# Pairing a minibinder with a strand of a plant protein

The target was a leucine-rich repeat-containing N-terminal plant-type domain-containing protein from Pentapetalae, and the binder was an 87-residue minibinder.

Target sequence: MGFSASLLLFPLLFFLLNPTWVHGNAELRALIDMKASLDPEGHHLRSWTINSNPCGGSFEGVACNEKGQVANISLQGKGLPGKLSPAIAELKHLTGLYLHYNSLNGEIPREVANLTKLSDLYLNVNHLSGEIPPEIGRMESLQGTMIQQLAQVSH

Starting design: MKVDTLVINLFFNGKERSILLNIYIKGEPGNLVNLRVKKSDDAEEVIEEIREQVRKSLKEKGKTDEDVEKFYEALKPLEEVLRNYSS

Co-folded model of the target and the binder:
């Protein structure tokens, strides 16, 4: 009785070609990019690690839908000192983003408007500045959204 | 060079299809703008109302017409958001 190389290759090939696995990797990479931006010194989002499944329960603030896709990020009131990354737009199934009551700075990325399923967007009580992306006005999916932005007037 | 900081608050209400817009100068009492904008509103009429409220509030604070124009410049990105939102 011998073991066939094709039997071992089939499970490995199935794993590599599984659409859910490929999709989860893209979302994982986006979340790790976001962690580096939101929490550059690594003090707040330690549970977000490259070797874990974002939908496995270890990612603080991350909730997934029944298809194993990232659907909500709830990180309000965490003292996050960094910036919101354009990588957020890679989370194409995101319906809720709660980043209010932090110390985030910089601009709101225009790519936020690419989140066509986003209904709840809370960015209030931070230090966001620059231009509000005009594209936000076209987001038909928004239901409950609070944006606070600082603008400078130079005399 | 003097710099004022505007705080611009947008509160979207999807059920009412409206934005509550609130604008004030950081560290100063009172609003420059407090206005509910409906998605069905004419965008240019909304923008004109915003500018009217800004001018009125700034003139009450003793600001010049030149000062008012500088506030209008700072609000142009918001005006574009509203053009994309309203009719």
């Amino acid at each position: 009785m011998g073991f066939s190389a094709s039997l071992l290759l089939f499970p490995l090939l199935f794993f590599l070609l599984n659409p859910t696995w490929v999709h989860g990797n893209a979302e994982l990479r986006a979340l790790i990019d976001m962690k580096a931006s939101l929490d550059p010194e690594g003090h707040h989002l330690r549970s977000w690690t490259i070797n874990s499944n974002p939908c496995g329960g270890s990612f603080e603030g991350v909730a997934c839908n029944e298809k194993g896709q990232v659907a909500n990020i709830s990180l309000q009131g965490k003292g996050l000192p960094g910036k919101l990354s354009p990588a957020i737009a890679e989370l194409k199934h995101l319906t809720g983003l709660y980043l209010h009551y932090n110390s985030l700075n910089g601009e709101i990325p225009r790519e936020v408007a690419n989140l066509t399923k986003l209904s709840d967007l809370y960015l209030n009580v931070n230090h966001l500045s620059g231009e509000i992306p005009p594209e936000i006005g076209r987001m038909e999916s928004l239901q409950g959204t609070m944006i606070q932005q600082l603008a400078q007037v130079s005399h | 060079m003097k710099v004022d900081t505007l705080v611009i608050n947008l509160f979207f209400n999807g059920k009412e299809r409206s934005i509550l817009l609130n604008i004030y100068i950081k560290g100063e009492p009172g609003n420059l703008v407090n206005l509910r904008v409906k998605k069905s509103d004419d965008a240019e009429e909304v923008i004109e109302e915003i500018r009217e409220q800004v001018r009125k509030s700034l003139k009450e604070k003793g600001k010049t017409d030149e000062d008012v124009e500088k506030f209008y410049e700072a609000l142009k990105p918001l005006e574009e958001v509203l053009r994309n939102y309203s009719s």

The binder's first strand lay antiparallel to the target's C-terminal strand, with backbone hydrogen bonds running from binder Lys2 and target His155 to binder Gly14 and target Gln143. Alongside it, the binder's second helix reached from target His155 to the stretch between Glu131 and Arg138. Binder Lys39 formed a salt bridge with target Glu140.

All structures and binding outcomes here were computed, not measured. Each mutant was built on the reference, the best design so far, and its substitutions were carried forward only if it came out ahead. Substitutions always refer to the binder.

## 1. Lys2Ser + Asp4Trp + Asn9Glu + Asn84Met

This mutant was expected to bind about as tightly as the reference. Trp4 traded a hydrogen bond to target His155 for packing against Val153 and His155, while Met84 gave up a hydrogen bond to the target's Pro134 backbone. Ser2 and Glu9 preserved the earlier hydrogen bonds. Gains and losses may have cancelled.

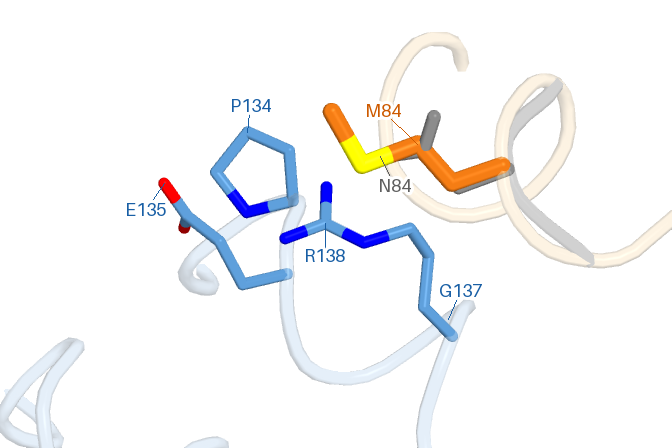
Asn84Met near target Pro134, Gly137 and Arg138, with the old side chain gray, the new one orange and target residues blue. Each close-up shows one of several predicted models, with close polar atoms joined by dashes; some don't hold up in repeat predictions, and the text doesn't count them.

## 2. Phe11Tyr + Phe12Met

With this pair, predicted binding strengthened, and the mutant became the reference. Tyr11 still lay against target Met146, and Met12 kept the backbone pairing with Thr145 and the packing on Leu142 and Thr145. Binder Val3 also gained contact with target Ser154. Flexible methionine may have fitted better than a rigid ring, but neither substitution was tested alone.

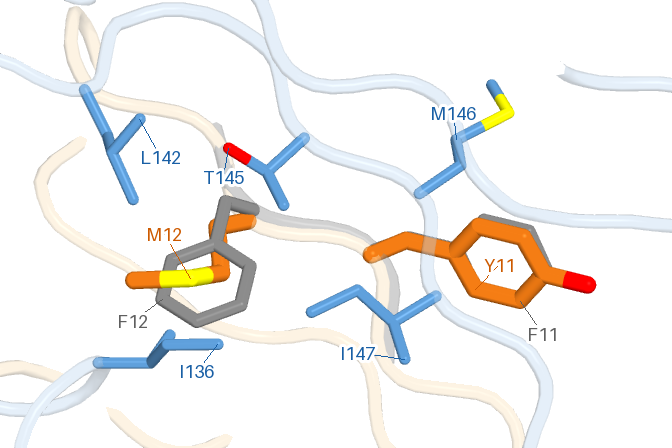
Phe11Tyr and Phe12Met beside target Leu142, Thr145 and Met146.

## 3. Lys15Glu + Lys63Tyr

This set roughly matched the reference in predicted binding. Loop position 15 only grazed target Gln143 with either charge. Tyr63 rested against target His155, as the lysine had.

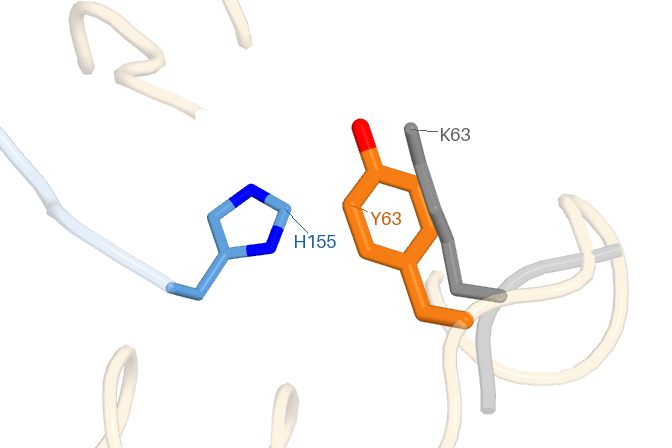
Lys63Tyr beside target His155.

## 4. Asp4Glu + Tyr11Asp + Asn84Phe + Tyr85Phe

Here, computed binding deteriorated sharply. Short, charged Asp11 largely lost the tyrosine's contact with the greasy side chain of target Met146. Phe84 packed against the target helix but could not reproduce asparagine's hydrogen bonds to Pro134 and Arg138. Either loss could have mattered, whereas Glu4 kept its hydrogen bonds and Phe85 settled against target Gly137.

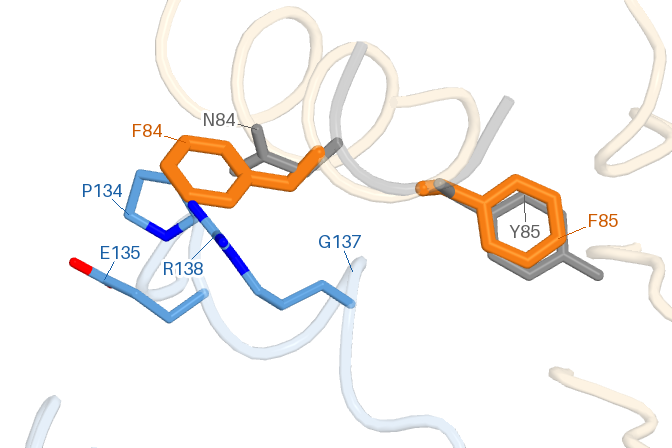
Asn84Phe and Tyr85Phe near target Pro134, Glu135, Gly137 and Arg138.

## 5. Asp4Ser + Met12Ala + Val81Thr + Tyr85Glu

This binder was predicted to bind far less avidly, and it could not be placed reliably on the target. Ala12 removed most of the side chain that had covered target Leu142, and Thr81 put a hydroxyl where valine had met Ile132 and Pro134. Loss of hydrophobic packing was a plausible cause.

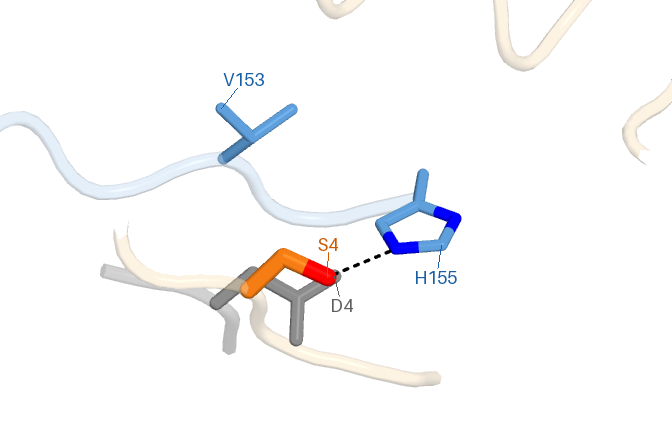
Asp4Ser with target Val153 and His155.

## 6. Lys2Glu + Gly14Ala + Pro77Ala + Tyr85Trp

One would have expected about the same affinity as the reference. Glu2 and Ala77 preserved their contacts, and Ala14 kept its backbone bond to target Gln143 while adding some packing. Trp85 gained a backbone hydrogen bond with target Gly137, perhaps offsetting the loss of binder Lys39's salt bridge.

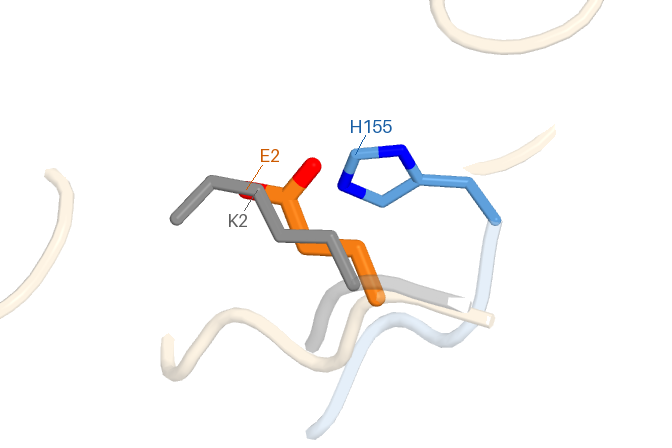
Lys2Glu next to target His155.

## 7. Asp4Tyr + Met12Thr + Lys15Gln + Val81Arg

With these substitutions, predicted binding weakened greatly, and no dependable arrangement of the complex emerged. Threonine probably lacked methionine's reach toward target Leu142, and Arg81 brought a long, charged side chain to the nonpolar patch at target Ile132 and Pro134.

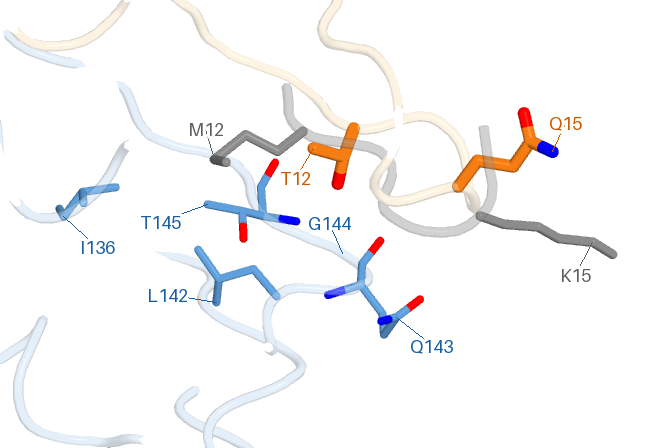
Met12Thr and Lys15Gln near target Leu142, Gln143 and Thr145, with the mutant laid onto the reference's pose.

## 8. Lys2Thr + Asp4Val + Gly14Gln + Tyr85Trp

This set fell far short of the reference in modeled binding. Val4 lost the hydrogen bond to target His155. Gln14 kept its backbone bond and packed on target Gln143, but binder Met12 lost Leu142, Phe71 lost His155, and the Lys39 salt bridge disappeared. Both ends of the paired strand seemed to have loosened.

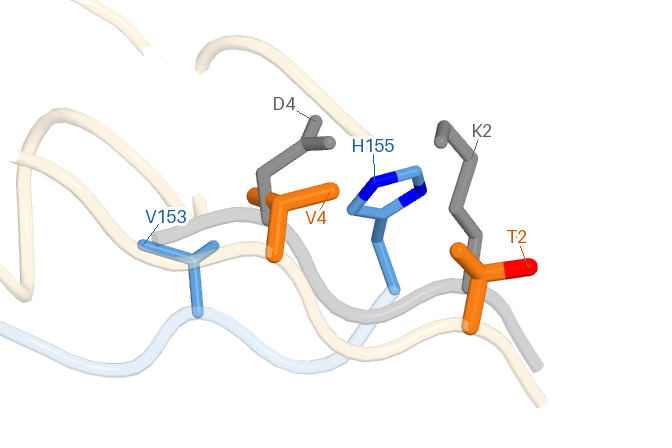
Lys2Thr and Asp4Val beside target Val153 and His155.

## 9. Val3Glu + Asn9Glu + Leu10Val + Met12Phe

Computed binding declined steeply for this mutant. Backbone pairing held at positions 10 and 12, and the restored Phe12 even reached target Ile136. Glu3 exchanged packing on target Gln152 for a hydrogen bond to Ser154, while binder Lys2 stopped packing on His155. These modest changes did not explain so large a drop.

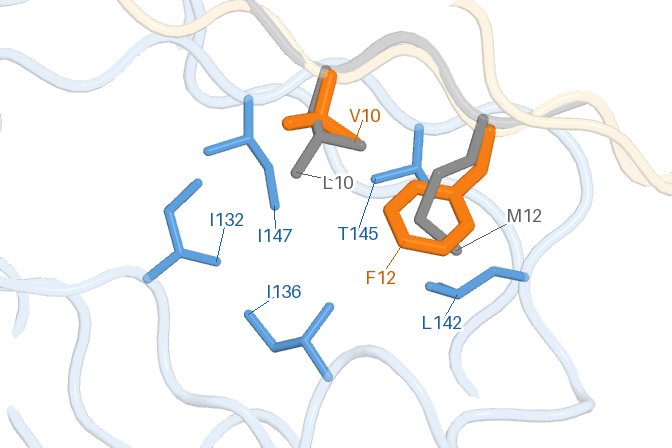
Leu10Val and Met12Phe near target Ile132, Ile136, Leu142, Thr145 and Ile147.

## 10. Val3Thr + Asn13Asp + Val46Ala + Lys63Tyr

This binder was predicted to bind more avidly, and it became the reference. Threonine, shaped like valine but bearing a hydroxyl, kept the packing on target Gln152 and added a hydrogen bond to Ser154. Asp13 only brushed target Gln143, Ala46 made no lasting contact, and Tyr63 stayed against His155. Thr3 offered the clearest explanation, though it was not tested alone.

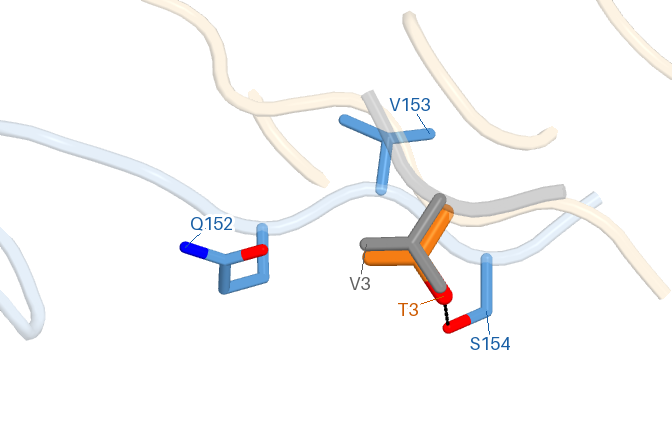
Val3Thr beside target Gln152, Val153 and Ser154.

## 11. Met1Ser + Tyr24Asp

The mutant was expected to bind about as tightly as the reference. Ser1 gave up methionine's packing on target Ser154, and Asp24, in the second strand, lost a faint contact with target Gln148. Both contacts appeared dispensable.

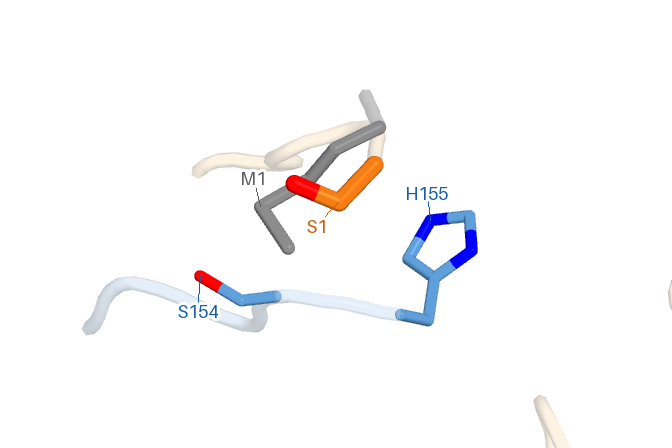
Met1Ser near target Ser154 and His155.

## 12. Gly14Ser + Leu78Phe

With this pair, predicted binding weakened. Ser14 added a hydrogen bond to the target's Gln143 backbone, and Phe78 pressed against Ile132. However, binder Leu10 lost contact with Ile132 and Val81 with Pro134, suggesting that the larger ring displaced its neighbors.

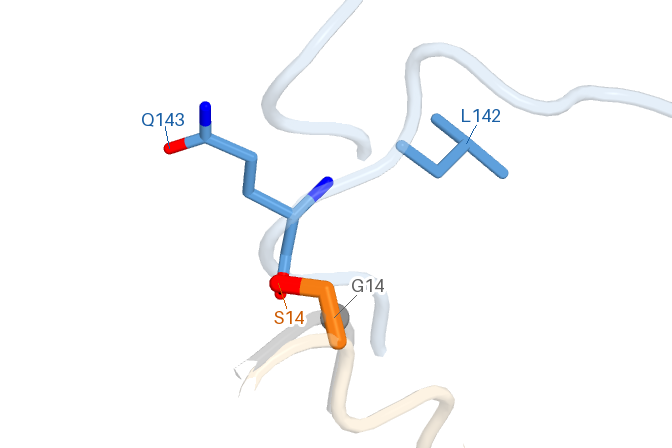
Gly14Ser beside target Leu142 and Gln143.

## 13. Gly14Ser + Lys39Asp

This set underperformed the reference in modeled binding. Ser14 again made its extra hydrogen bond, while Asp39 abolished the salt bridge to target Glu140, whose negative charge it now shared. Both this and the previous mutant carried Ser14, so the serine itself may have been costly.

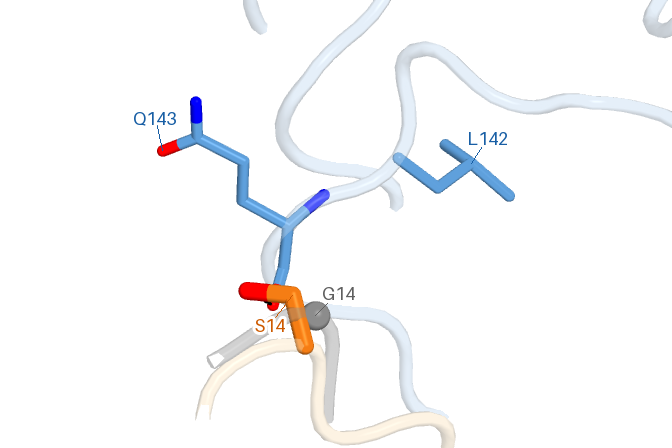
Gly14Ser with target Leu142 and Gln143.

## 14. Asp4Phe + Gly14His

Here, computed binding fell markedly. Phe4 packed on target Val153 but lost the hydrogen bond to His155. Nearby, binder Lys2 and Tyr63 stopped packing on His155, and Thr3 lost its bond to Ser154. His14 retained backbone pairing with target Gln143, though its bulk may have strained the loop.

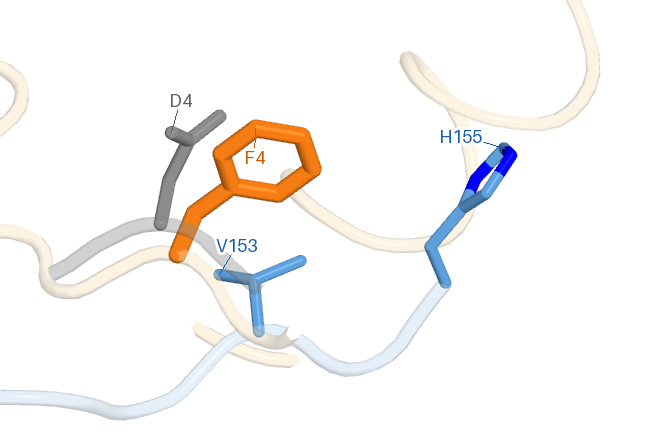
Asp4Phe beside target Val153 and His155.

## 15. Gly14Pro + Asn84Ser

This binder was predicted to bind much less avidly. Proline has no backbone NH to donate, and the hydrogen bond to target Gln143 vanished. Ser84 still bonded to the target's Pro134 backbone but no longer to Arg138. Packing by binder Leu10 and Val81 also receded.

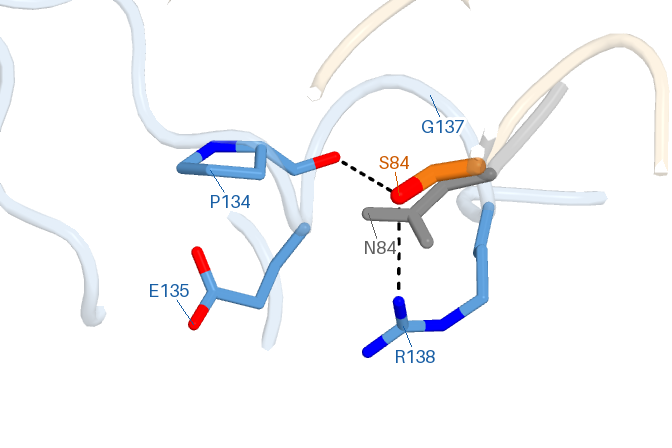
Asn84Ser near target Pro134, Gly137 and Arg138.

## 16. Gly14Met + Tyr63Trp

One would have expected far weaker binding than the reference's. Met14 packed on target Leu142 and Gln143 but lost the backbone hydrogen bond, while Trp63 remained against His155. Glycine's small size and backbone freedom probably suited this loop better than added packing did.

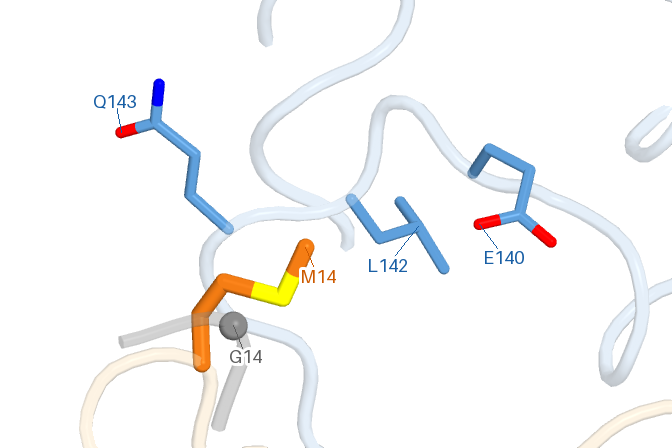
Gly14Met near target Glu140, Leu142 and Gln143.

## 17. Asp4Glu + Ile8Val

With these conservative substitutions, predicted binding weakened. Both kept their backbone pairing, to target Val153 and Gln149 respectively. Glu4 lost the hydrogen bond to His155, although it had kept it in mutant 4, so length alone was not a sufficient explanation. The smaller Val8 may also have contributed.

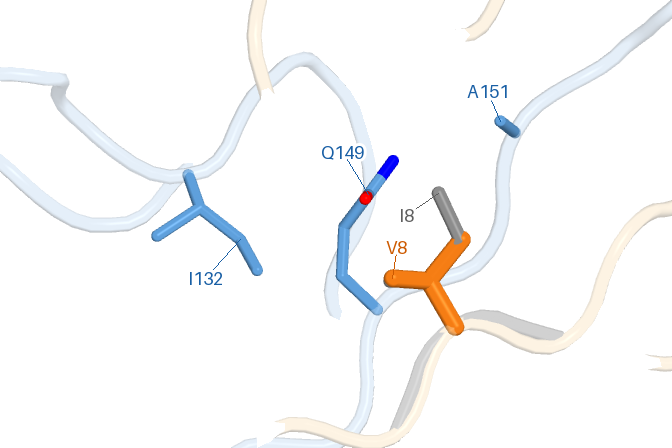
Ile8Val near target Ile132, Gln149 and Ala151.

## 18. Asp4Tyr + Met12Tyr + Phe71His + Asn84Asp

This set trailed the reference badly in predicted binding, and its position on the target was uncertain. Tyr12 introduced a bulky, polar-tipped ring where methionine had met target Leu142, and His71 made the contact with Val153 more polar. Positions 4 and 84 had also supplied hydrogen bonds, so no single cause could be assigned.

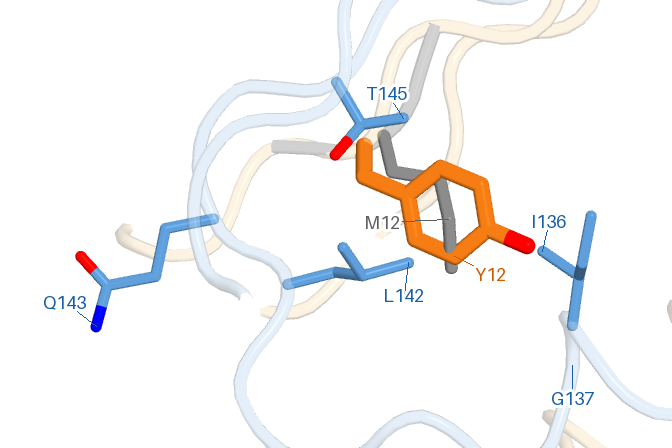
Met12Tyr near target Ile136, Leu142 and Thr145.

## The final design and what the target asks of a binder

The best design was mutant 10, which carried Val3Thr + Phe11Tyr + Phe12Met + Asn13Asp + Val46Ala + Lys63Tyr. It was predicted to bind far better than the starting design, with a confidently modeled interface.

Final design: MKTDTLVINLYMDGKERSILLNIYIKGEPGNLVNLRVKKSDDAEEAIEEIREQVRKSLKEKGYTDEDVEKFYEALKPLEEVLRNYSS

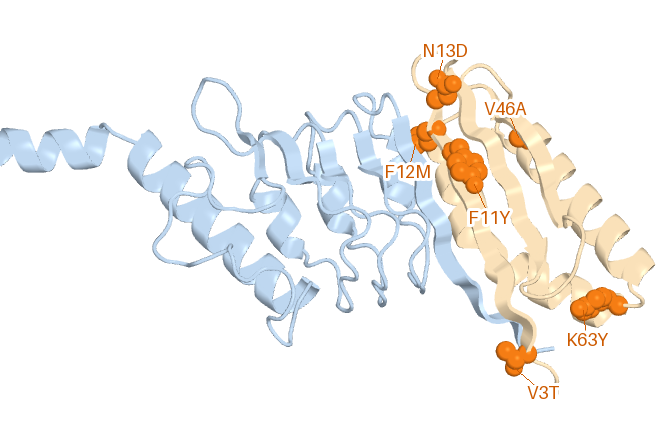
The final complex, with the target pale blue, the binder pale orange and side chains that differ from the start as orange spheres.

The predictions favored unbroken backbone pairing from binder positions 2 to 14 along target His155 to Gln143. On that strand, they favored threonine at 3 for target Ser154, aspartate at 4 for His155, an aromatic at 11 over Met146, and methionine at 12 against Leu142 and Thr145. Position 14 did best as glycine, with alanine tolerated in one combination.

Beside the strand, the favored design placed nonpolar Phe71 on target Val153 and His155, Val81 on Ile132 and Pro134, hydrogen-bonding Asn84 at Pro134 and Arg138, and positive Lys39 opposite Glu140. Trp4 and Met84 were tolerated together, and binder positions 1, 2, 15 and 24 appeared permissive.

Because substitutions came in groups, these preferences remained inferences. The predictions argued against anything larger than alanine at 14, short or polar residues at 11 and 12, polar residues at 71 and 81, and extra packing bought at the cost of backbone hydrogen bonds.